User: I want to learn what makes a minibinder better against this target, a DUF411 domain-containing protein from an Acidobacteriota bacterium. I have the target and a 79-residue starting binder.
Target sequence: MRSKRILAALIATASLTAAPVAQQRRAADPVVEVFKTSTCGCCSKWIDHLRSAGFSVSFIDMPQAELDKLKAKRGVPAVVHSCHTALLGRYVLEGHIPASEVKRLLREQPNVVGIAVPGMPPGSPGMEVAERDLPTYNVLSFDKQGRTRVFSTQKP
Starting binder sequence: MRLTIYFSKDLTEKEKKEAKEVAEELLEEYFPDLDPDDYDEVQIILFGDGDNFMVSVYVKTKGGPYQFLAMFEFPKKLQ

Predicted structure:
């Protein structure tokens, strides 16, 4: 009787640890990818607003003509155009959307192309002005047909 | 029809004057049909961005919300 005390089978139990696919990270937080012109200062202020709310944000500068092509390709209706367009998962974010409304979009997961704040309303995130008691503005959702609906009404 | 102009906090007084003049010229050139009988207010927001101004134009019908009309970008004048 020869007891081989080197039981490779006992050392082979270490192979069960070869699947630390539990290092399967939680799904990464979504990254907001912002497309803007290089000279857009209000776009940069909106990026800071999202970052301070806990979003990971990257940006790509491009000429206005290329940004216009991106808006058309992503189905952003002309009536909601703003100075920047962002992508977040399957959603398009057009303009100076408050971080709370981006969070609501991710929570509710509506069947829309995206949400928008048309133009640059005074007092929207990144559009800070000295005046108080500013007018309300809407966040609109838009669909594949370019139809808009009020997503929320904001009082700056 | 009321004209309301907002300036971003980062504009100098010279830049505010220049931006206002250009914005008024743009309204006359591109929106000559803004009839005061149709609209209560035109709201313009002027934002300075490096060597450019950005201009956002809203209109308000009686009893309605502000509606985005147009956005422009144009260079600042040389000193």
């Amino acid at each position: 009787m020869r007891s081989k005390r080197i039981l490779a089978a006992l050392i082979a139990t270490a192979s069960l640890t070869a699947a630390p696919v539990a290092q399967q990270r939680r799904a990464a937080d979504p990254v907001v990818e912002v497309f803007k012109t290089s000279t857009c200062g209000c776009c940069s202020k909106w990026i800071d607003h999202l970052r301070s709310a806990g979003f990971s944000v990257s940006f790509i500068d491009m000429p206005q003509a290329e940004l216009d092509k991106l808006k058309a390709k992503r189905g952003v209706p002309a009536v909601v155009h703003s100075c920047h367009t962002a992508l977040l998962g399957r959603y398009v974010l057009e303009g100076h959307i408050p971080a709370s409304e981006v969070k609501r979009l991710l929570r509710e997961q509506p069947n829309v192309v995206g949400i928008a704040v048309p133009g640059m309303p005074p007092g929207s995130p990144g559009m800070e002005v000295a005046e108080r008691d500013l007018p309300t503005y809407n966040v609109l959702s838009f669909d594949k047909q370019g139809r808009t609906r009020v997503f929320s009404t904001q009082k700056p | 029809m009321r004209l309301t102009i907002y300036f971003s906090k980062d504009l100098t007084e010279k830049e505010k004057k220049e931006a206002k003049e250009v914005a008024e010229e743009l309204l006359e050139e591109y929106f000559p049909d803004l009839d005061p009988d149709d609209y209560d207010e035109v709201q313009i927001i002027l934002f300075g961005d490096g060597d450019n101004f950005m201009v956002s134009v809203y209109v308000k019908t009686k009893g309605g919300p502000y509606q985005f009309l147009a956005m422009f970008e144009f260079p600042k004048k040389l000193q």
Which surface of the target does the binder cover?

Expert: It covers a patch built mostly from loops. One part runs from the target's T37 to C40 and on into a helix with G41, C42 and K45. Beside it lie H81 to C83, the stretch P118 to P122 with M120 in the middle, and the loop from M127 to P135. The patch is rich in proline, methionine and glycine, with charge at K45, E128 and E131.

The binder lays a four-stranded sheet over it. Y6 on strand 1 meets P122, E131 and L134. On strand 2, F47 and D49 reach the C40 to K45 region. On strand 3, M54, S56 and Y58 line up along P118 to P121, and on strand 4, F68 and M71 cover P118 to M120 and S82 to C83.

Structures and outcomes alike are a prediction model's reasonable guesses, not measurements.

User: Start with S56D. S56 is on strand 3, facing M120. What does the change do?

Expert: The variant is predicted to bind more weakly, so the starting design remains the working design. The serine's side chain hydrogen-bonds to the backbone of the target's M120 and also rests against that residue. With aspartate, the model finds no placement it trusts, so there are no new contacts to read. A likely reason is charge: aspartate brings a negative group to a spot beside a greasy methionine, where nothing positive is seen to balance it.

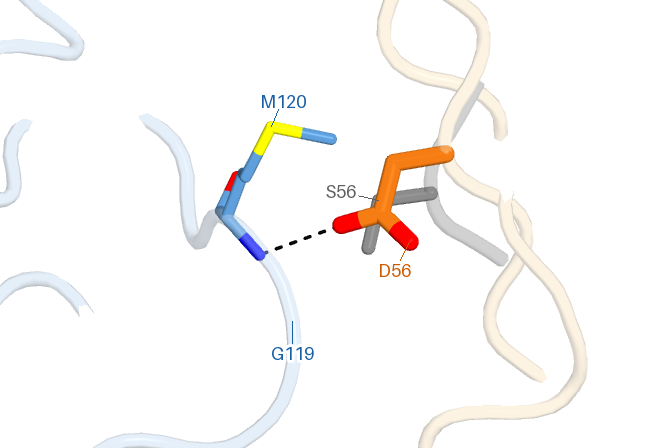
Close-up of S56D, with the old side chain in gray, the new one in orange and the target's G119 and M120 in blue. The close-ups each come from a single predicted structure, whose polar contacts are dashed; a bond that most other predictions lack is treated as absent in the text.

User: What about E73R, at the strand 4 position that reaches T39?

Expert: There is no clear predicted effect in either direction, and the working design stays put. E73 hydrogen-bonds to the target's T39. R73 gives that up and hydrogen-bonds to Q64 instead. Nearby, the binder's D49 turns from the backbone of G41 to T39. One polar partner replaces another, which may be why a full reversal of charge costs so little here.

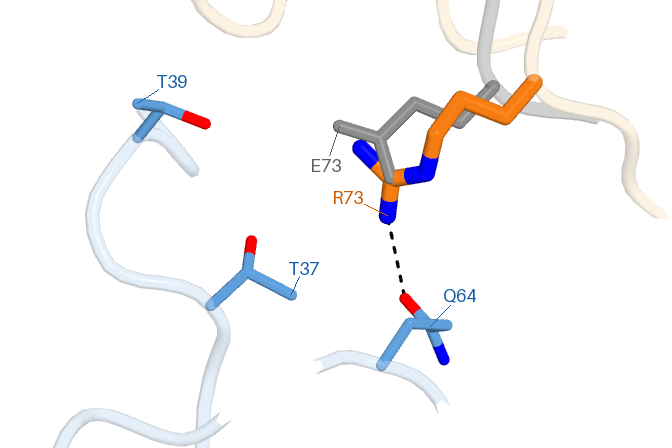
Close-up of E73R with the target's T37, T39 and Q64.

User: Now F47A. That removes a large aromatic ring from strand 2, in the middle of the interface.

Expert: The predicted effect is positive, and A47 becomes part of the working design. F47 lies against the target's C42, K45 and M127. A47 is far smaller, yet it still touches M127 and also meets M120, while the binder's M71 adds a contact with G119. The ring may simply be too bulky for this spot, with the smaller side chain letting the neighboring residues settle closer to the target.

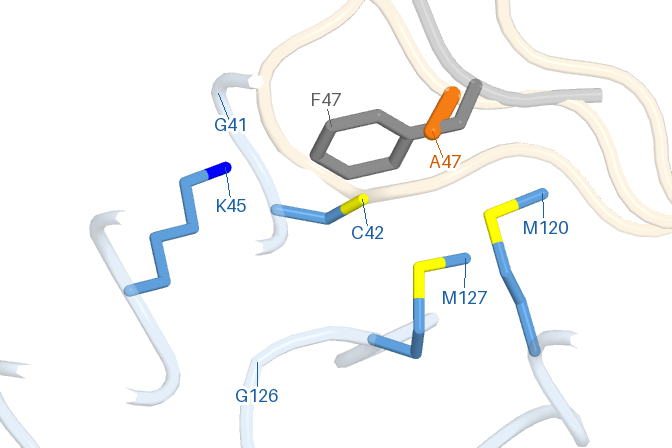
Close-up of F47A with the target's G41, C42, K45, M120, G126 and M127.

User: On that design, take M54K. M54 is on strand 3 and touches C83 and M120.

Expert: This variant is predicted to bind much more weakly, so M54 stays. The methionine is a greasy side chain against the target's C83 and M120, and lysine is long and positively charged. The model gives no dependable position for the variant, though, so no contacts show where the loss comes from, and the cause is best left open.

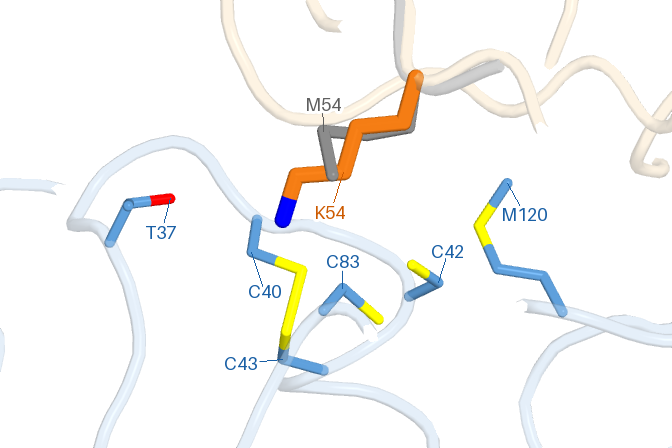
Close-up of M54K, laid onto the earlier design's pose, with the target's T37, C40, C42, C43, C83 and M120.

User: And F68M, which trades the strand 4 aromatic for a flexible greasy side chain?

Expert: The predicted effect is strongly negative, and F68 is kept. Its ring lies on the target's P118 and G119. Methionine is also greasy, but the model can't place the variant with any confidence. Since greasiness is largely preserved, the aromatic ring itself is the likelier loss: flat rings tend to sit well against proline and glycine.

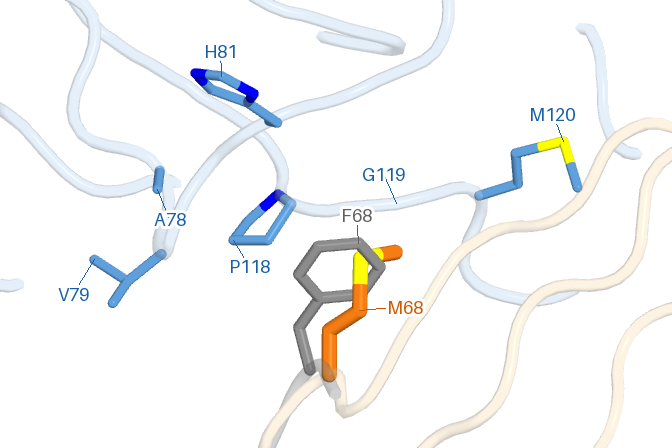
Close-up of F68M, laid onto the earlier design's pose, with the target's A78, V79, H81, P118, G119 and M120.

User: S8 is in the loop after strand 1. What happens with S8G?

Expert: Much weaker binding is predicted, and the working design doesn't change. S8 only grazes the target's M127, E128 and V129, so few direct contacts are at stake. With glycine, the model has no settled pose to offer. Glycine is the most flexible residue, so the loop may hold its shape less well, though the contacts can't confirm that.

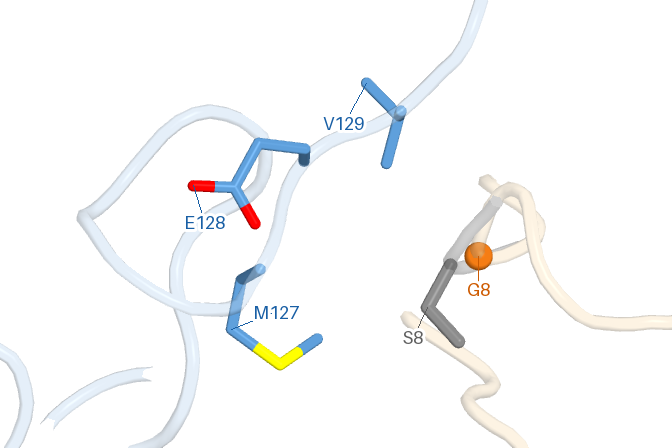
Close-up of S8G with the target's M127, E128 and V129.

User: Next is P65Q, at the start of strand 4.

Expert: The variant is predicted to bind more tightly, and Q65 is carried forward. Neither the proline nor the glutamine has a lasting contact with the target. The only recorded shift is a lost one, between the binder's D49 and the target's C40, so the interface doesn't explain the gain. The benefit may lie inside the binder, because proline generally fits poorly in a strand and glutamine has no such problem.

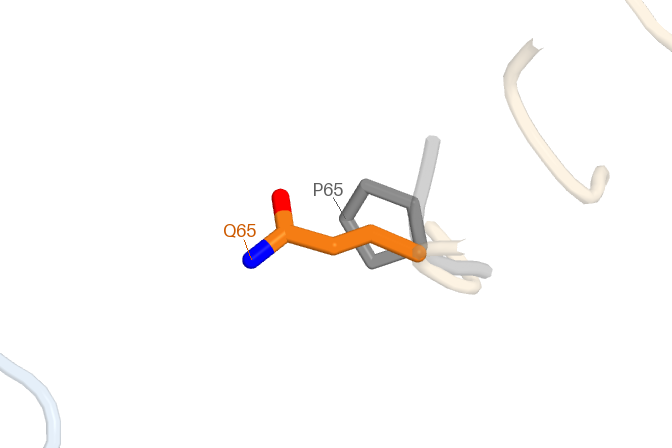
Close-up of P65Q, with no target residue near enough to be drawn.

User: Then K9L, in the same loop as S8. Lysine sits near E128 there, so this gives up a positive charge.

Expert: It is nonetheless predicted to bind more tightly, and L9 joins the working design. K9 lies against the target's E128 and V129, and its backbone pairs with that of E128. L9 keeps all of this and adds A130. Leucine probably suits V129 and A130 better because it is greasy like them, and no salt bridge between K9 and E128 is seen that would be lost. Farther off, D49 now hydrogen-bonds to T39 and to the backbone of C40, while E73 lets go of T39.

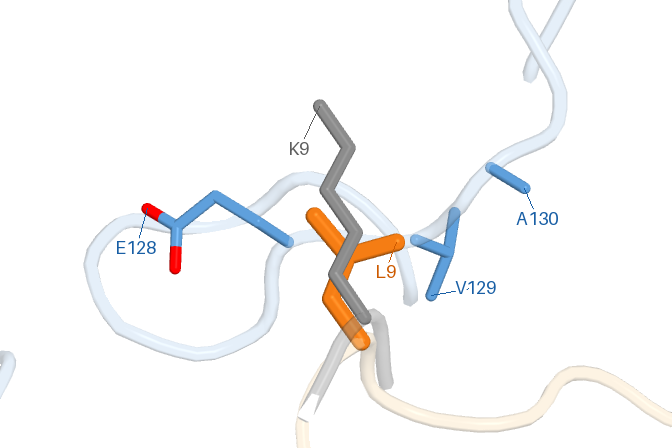
Close-up of K9L with the target's E128, V129 and A130.

User: D10 is the next residue along. What does D10A do?

Expert: Binding is predicted to be weaker, so D10 stays. In the working design, D10 forms a salt bridge with the target's K45. Alanine has no charge and hardly reaches that lysine. Some contacts appear elsewhere, such as Y58 on M120 and E73 with T39, but D49 loses its hydrogen bonds to T39 and C40, and F68 comes away from V79. Losing the charge pair is the simplest explanation.

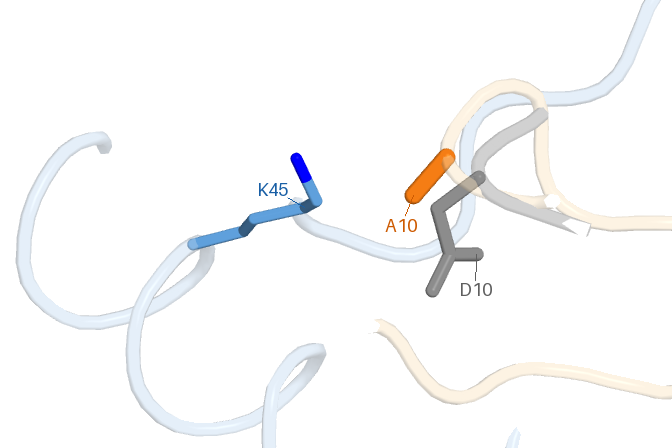
Close-up of D10A with the target's K45.

User: Try L46F. L46 is on strand 2, between I45 and A47.

Expert: The predicted effect is positive, and F46 enters the working design. L46 has no steady contact with the target, and F46 does no more than brush M127. That is too little to account for the improvement. The larger aromatic side chain may help the binder's own packing, but the interface contacts neither show this nor rule it out.

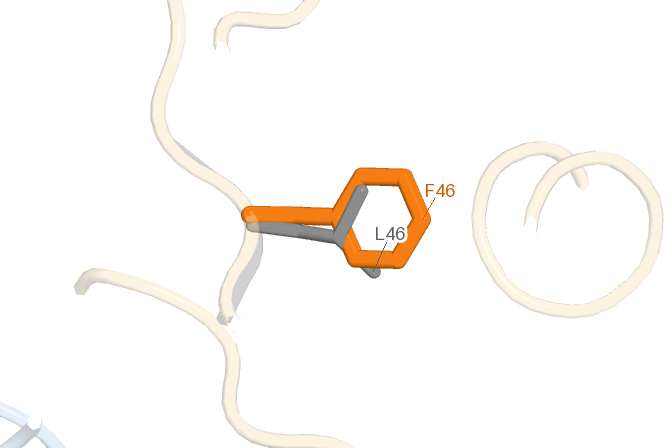
Close-up of L46F, with no target residue near enough to be drawn.

User: Now a triple change on that design: F7E, L9M and I45M together.

Expert: As a set, they leave predicted binding about where it was, and none is adopted. E7 replaces a phenylalanine that merely skims E128 and V129, and it puts a negative charge near the target's E131, also negative. M9 keeps every contact L9 has. M45 reaches beyond I45's single partner, P122, to M120, M127 and V129, while A47 loses M127 and D49 loses a hydrogen bond to T37. A cost at E7 could be hiding a gain elsewhere, but the set can't separate them.

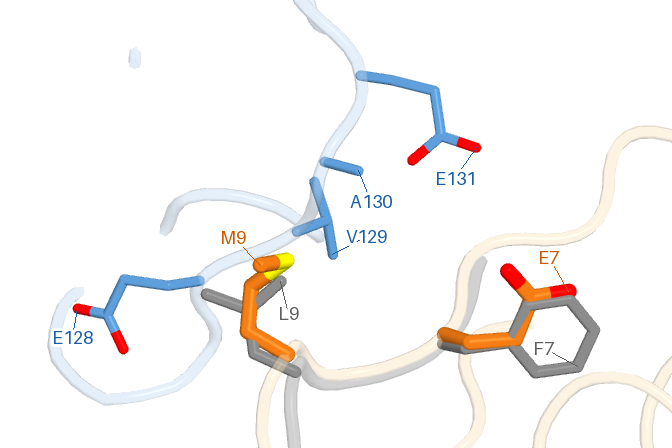
Close-up of L9M and F7E with the target's E128, V129, A130 and E131.

User: Return to S8, this time with S8A.

Expert: The variant is predicted to bind more weakly, and the serine remains. A8 actually rests more firmly on M127 than S8 does. Next to it, however, L9 loses its backbone pairing with E128 and its contacts with E128 and V129. Alanine is close to serine in size but lacks the hydroxyl, so this loop may need a small polar residue to keep L9 in place.

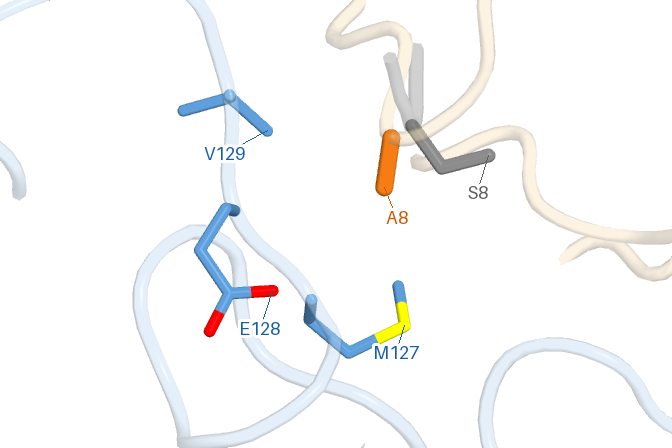
Close-up of S8A with the target's M127, E128 and V129.

User: What about I45L alone? It is a subtle swap on strand 2.

Expert: Weaker binding is predicted, so I45 is retained. L45 holds on to P122 and adds M120 and M127, so the local contacts grow even as the outcome worsens. The one recorded loss is D49's hydrogen bond to T37. Leucine has the same size and greasiness as isoleucine but branches elsewhere, and isoleucine's shape generally favors strands. That may matter, though the contacts don't settle it.

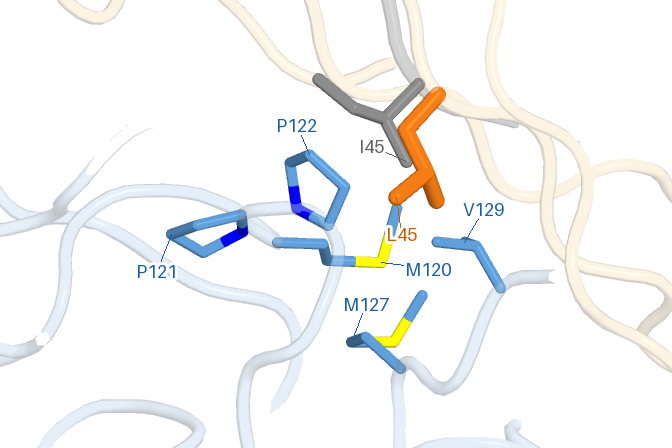
Close-up of I45L with the target's M120, P121, P122, M127 and V129.

User: And V55M, on strand 3 beside M54?

Expert: The predicted effect is negative, and V55 stays in the working design. Valine and methionine both just graze the target's M120, so the direct contact is unchanged. Around them, I45 gains M120 and M127, D49 loses its hydrogen bond to T37, and F68 loses V79. The longer side chain may be nudging its neighbors out of position.

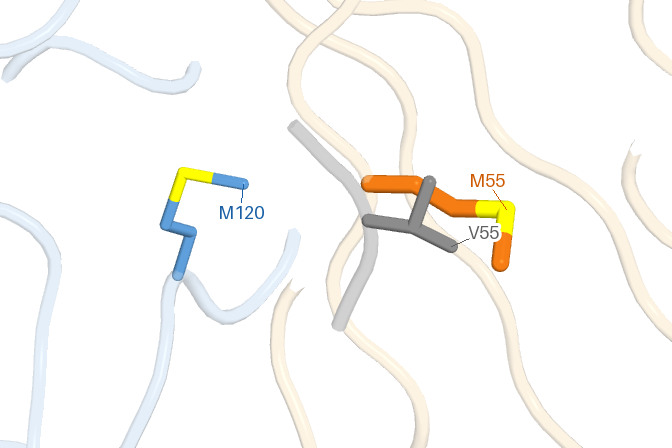
Close-up of V55M with the target's M120.

User: One more size at position 8: S8M.

Expert: Much weaker binding is predicted, and S8 is kept. The serine's light touch on M127, E128 and V129 gives way to a variant the model can't position reliably. Methionine is large and greasy where the serine is small and polar, and this tight loop probably has little room for it.

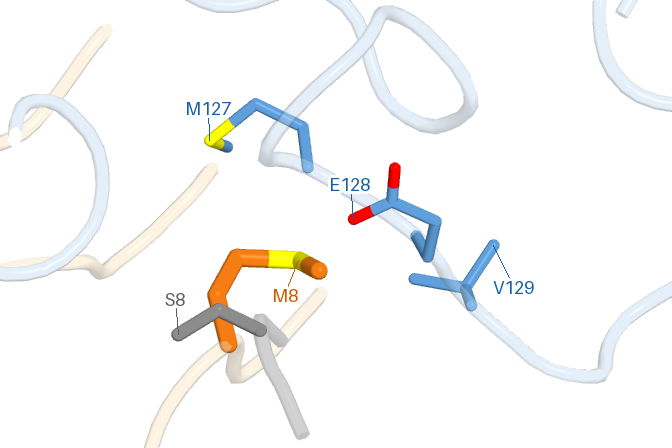
Close-up of S8M with the target's M127, E128 and V129.

User: Put M54K on the current working design, which now also carries Q65, L9 and F46.

Expert: Here it makes no clear difference to predicted binding, and M54 stays for now. K54 keeps the methionine's contacts with C83 and M120 and adds C40. Lysine's long carbon chain can lie along greasy neighbors much as methionine does. The same change is predicted to be very harmful in the earlier background, so its effect depends on the rest of the design, and the contacts don't say which difference matters.

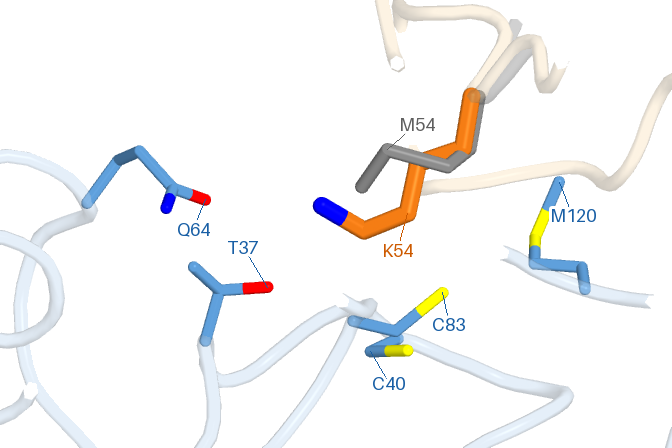
Close-up of M54K with the target's T37, C40, Q64, C83 and M120.

User: S56A takes away the serine's hydroxyl. What then?

Expert: Predicted binding holds level, and the working design keeps S56. The side chain's hydrogen bond to the backbone of M120 disappears, but A56 still rests against M120. That bond seems to add little. Read beside S56D, this suggests that the position accepts a small uncharged residue and that aspartate's charge or extra bulk is the trouble.

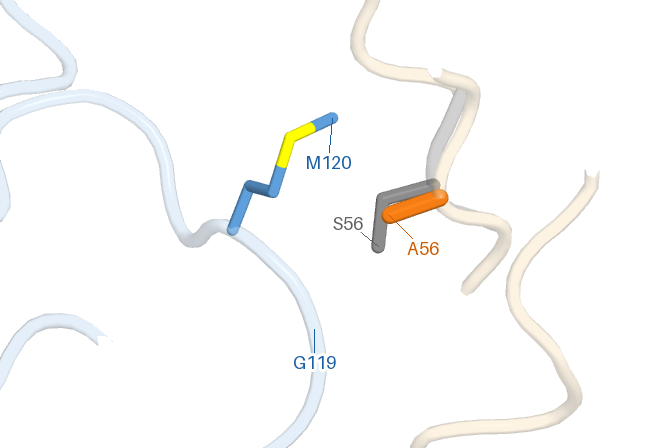
Close-up of S56A with the target's G119 and M120.

User: Now combine Q43M, G48L and M54K. The first two are on strand 2.

Expert: The trio is predicted to bind more tightly, and all three changes are carried forward. M43 keeps Q43's contact with P122 and adds P135, a greasy side chain against two prolines. G48 merely skirts T39 and G41, whereas L48's backbone pairs with that of G41. G50's backbone also pairs with T39, and D49 regains C40. K54 still touches C83 and M120. Because M54K alone is neutral in this background, the gain probably needs Q43M, G48L or both, but nothing separates those two.

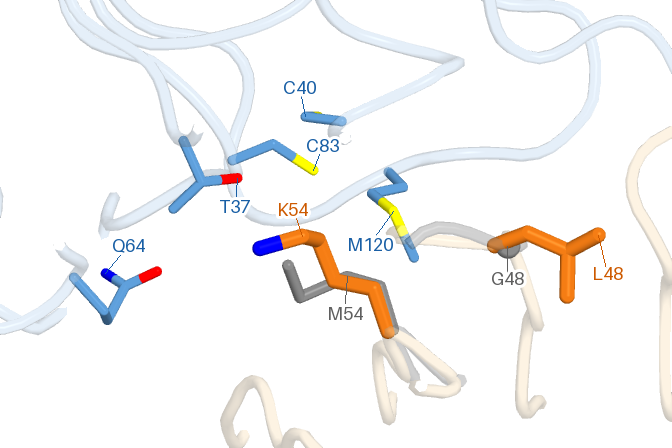
Close-up of M54K and G48L with the target's T37, C40, Q64, C83 and M120.

User: So which design is the best overall?

Expert: The one with that trio. It carries F47A, P65Q, K9L, L46F, Q43M, G48L and M54K, and it is predicted to bind far more tightly than the starting design, with a confidently modelled interface.
Best design sequence: MRLTIYFSLDLTEKEKKEAKEVAEELLEEYFPDLDPDDYDEVMIIFALDGDNFKVSVYVKTKGGQYQFLAMFEFPKKLQ

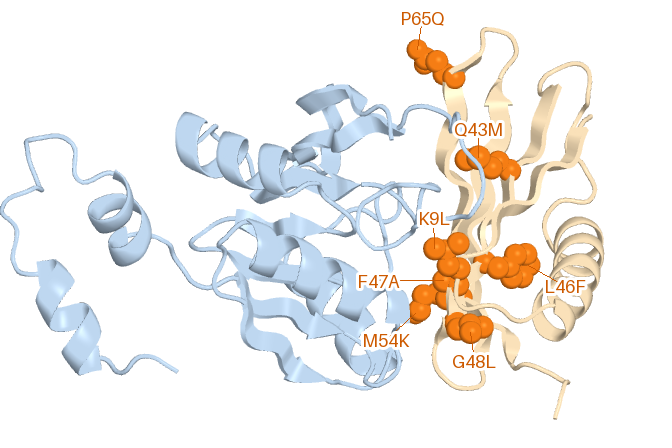
The whole final complex, with the target in pale blue, the binder in pale orange and the side chains that differ from the start as orange spheres.

User: What does this target want from a binder?

Expert: The predictions favor a sheet that lies close over the loops around M120, with a few positions doing specific jobs.

At 68, keep an aromatic ring over the target's P118 and G119, since methionine fails there. Y6, Y58 and Y66 also meet the proline-rich surface, but no change tests them. At 9, a greasy side chain facing V129 and A130 is favored over lysine. At 10, keep an acid to pair with K45.

At 47, small is better: alanine outranks phenylalanine. At 45, isoleucine is preferred to leucine, even though leucine touches more, so counting contacts is a poor guide. At 56, choose something small and uncharged; serine and alanine look equivalent, and aspartate does not suit. At 8, serine outranks glycine, alanine and methionine, although it hardly touches the target.

Some positions call for more caution. Methionine at 43 and leucine at 48 look promising, but only as a pair alongside K54. Position 54 takes methionine or lysine in the later background, yet lysine is heavily penalized in the earlier one. Position 73 accepts either glutamate or arginine. Glutamine at 65 and phenylalanine at 46 help without clear contacts, a reminder that the binder's own fold may count too.

What to avoid, then, is a negative charge beside M120, bulk at 47, and any of the tested swaps in the loop at S8 and D10.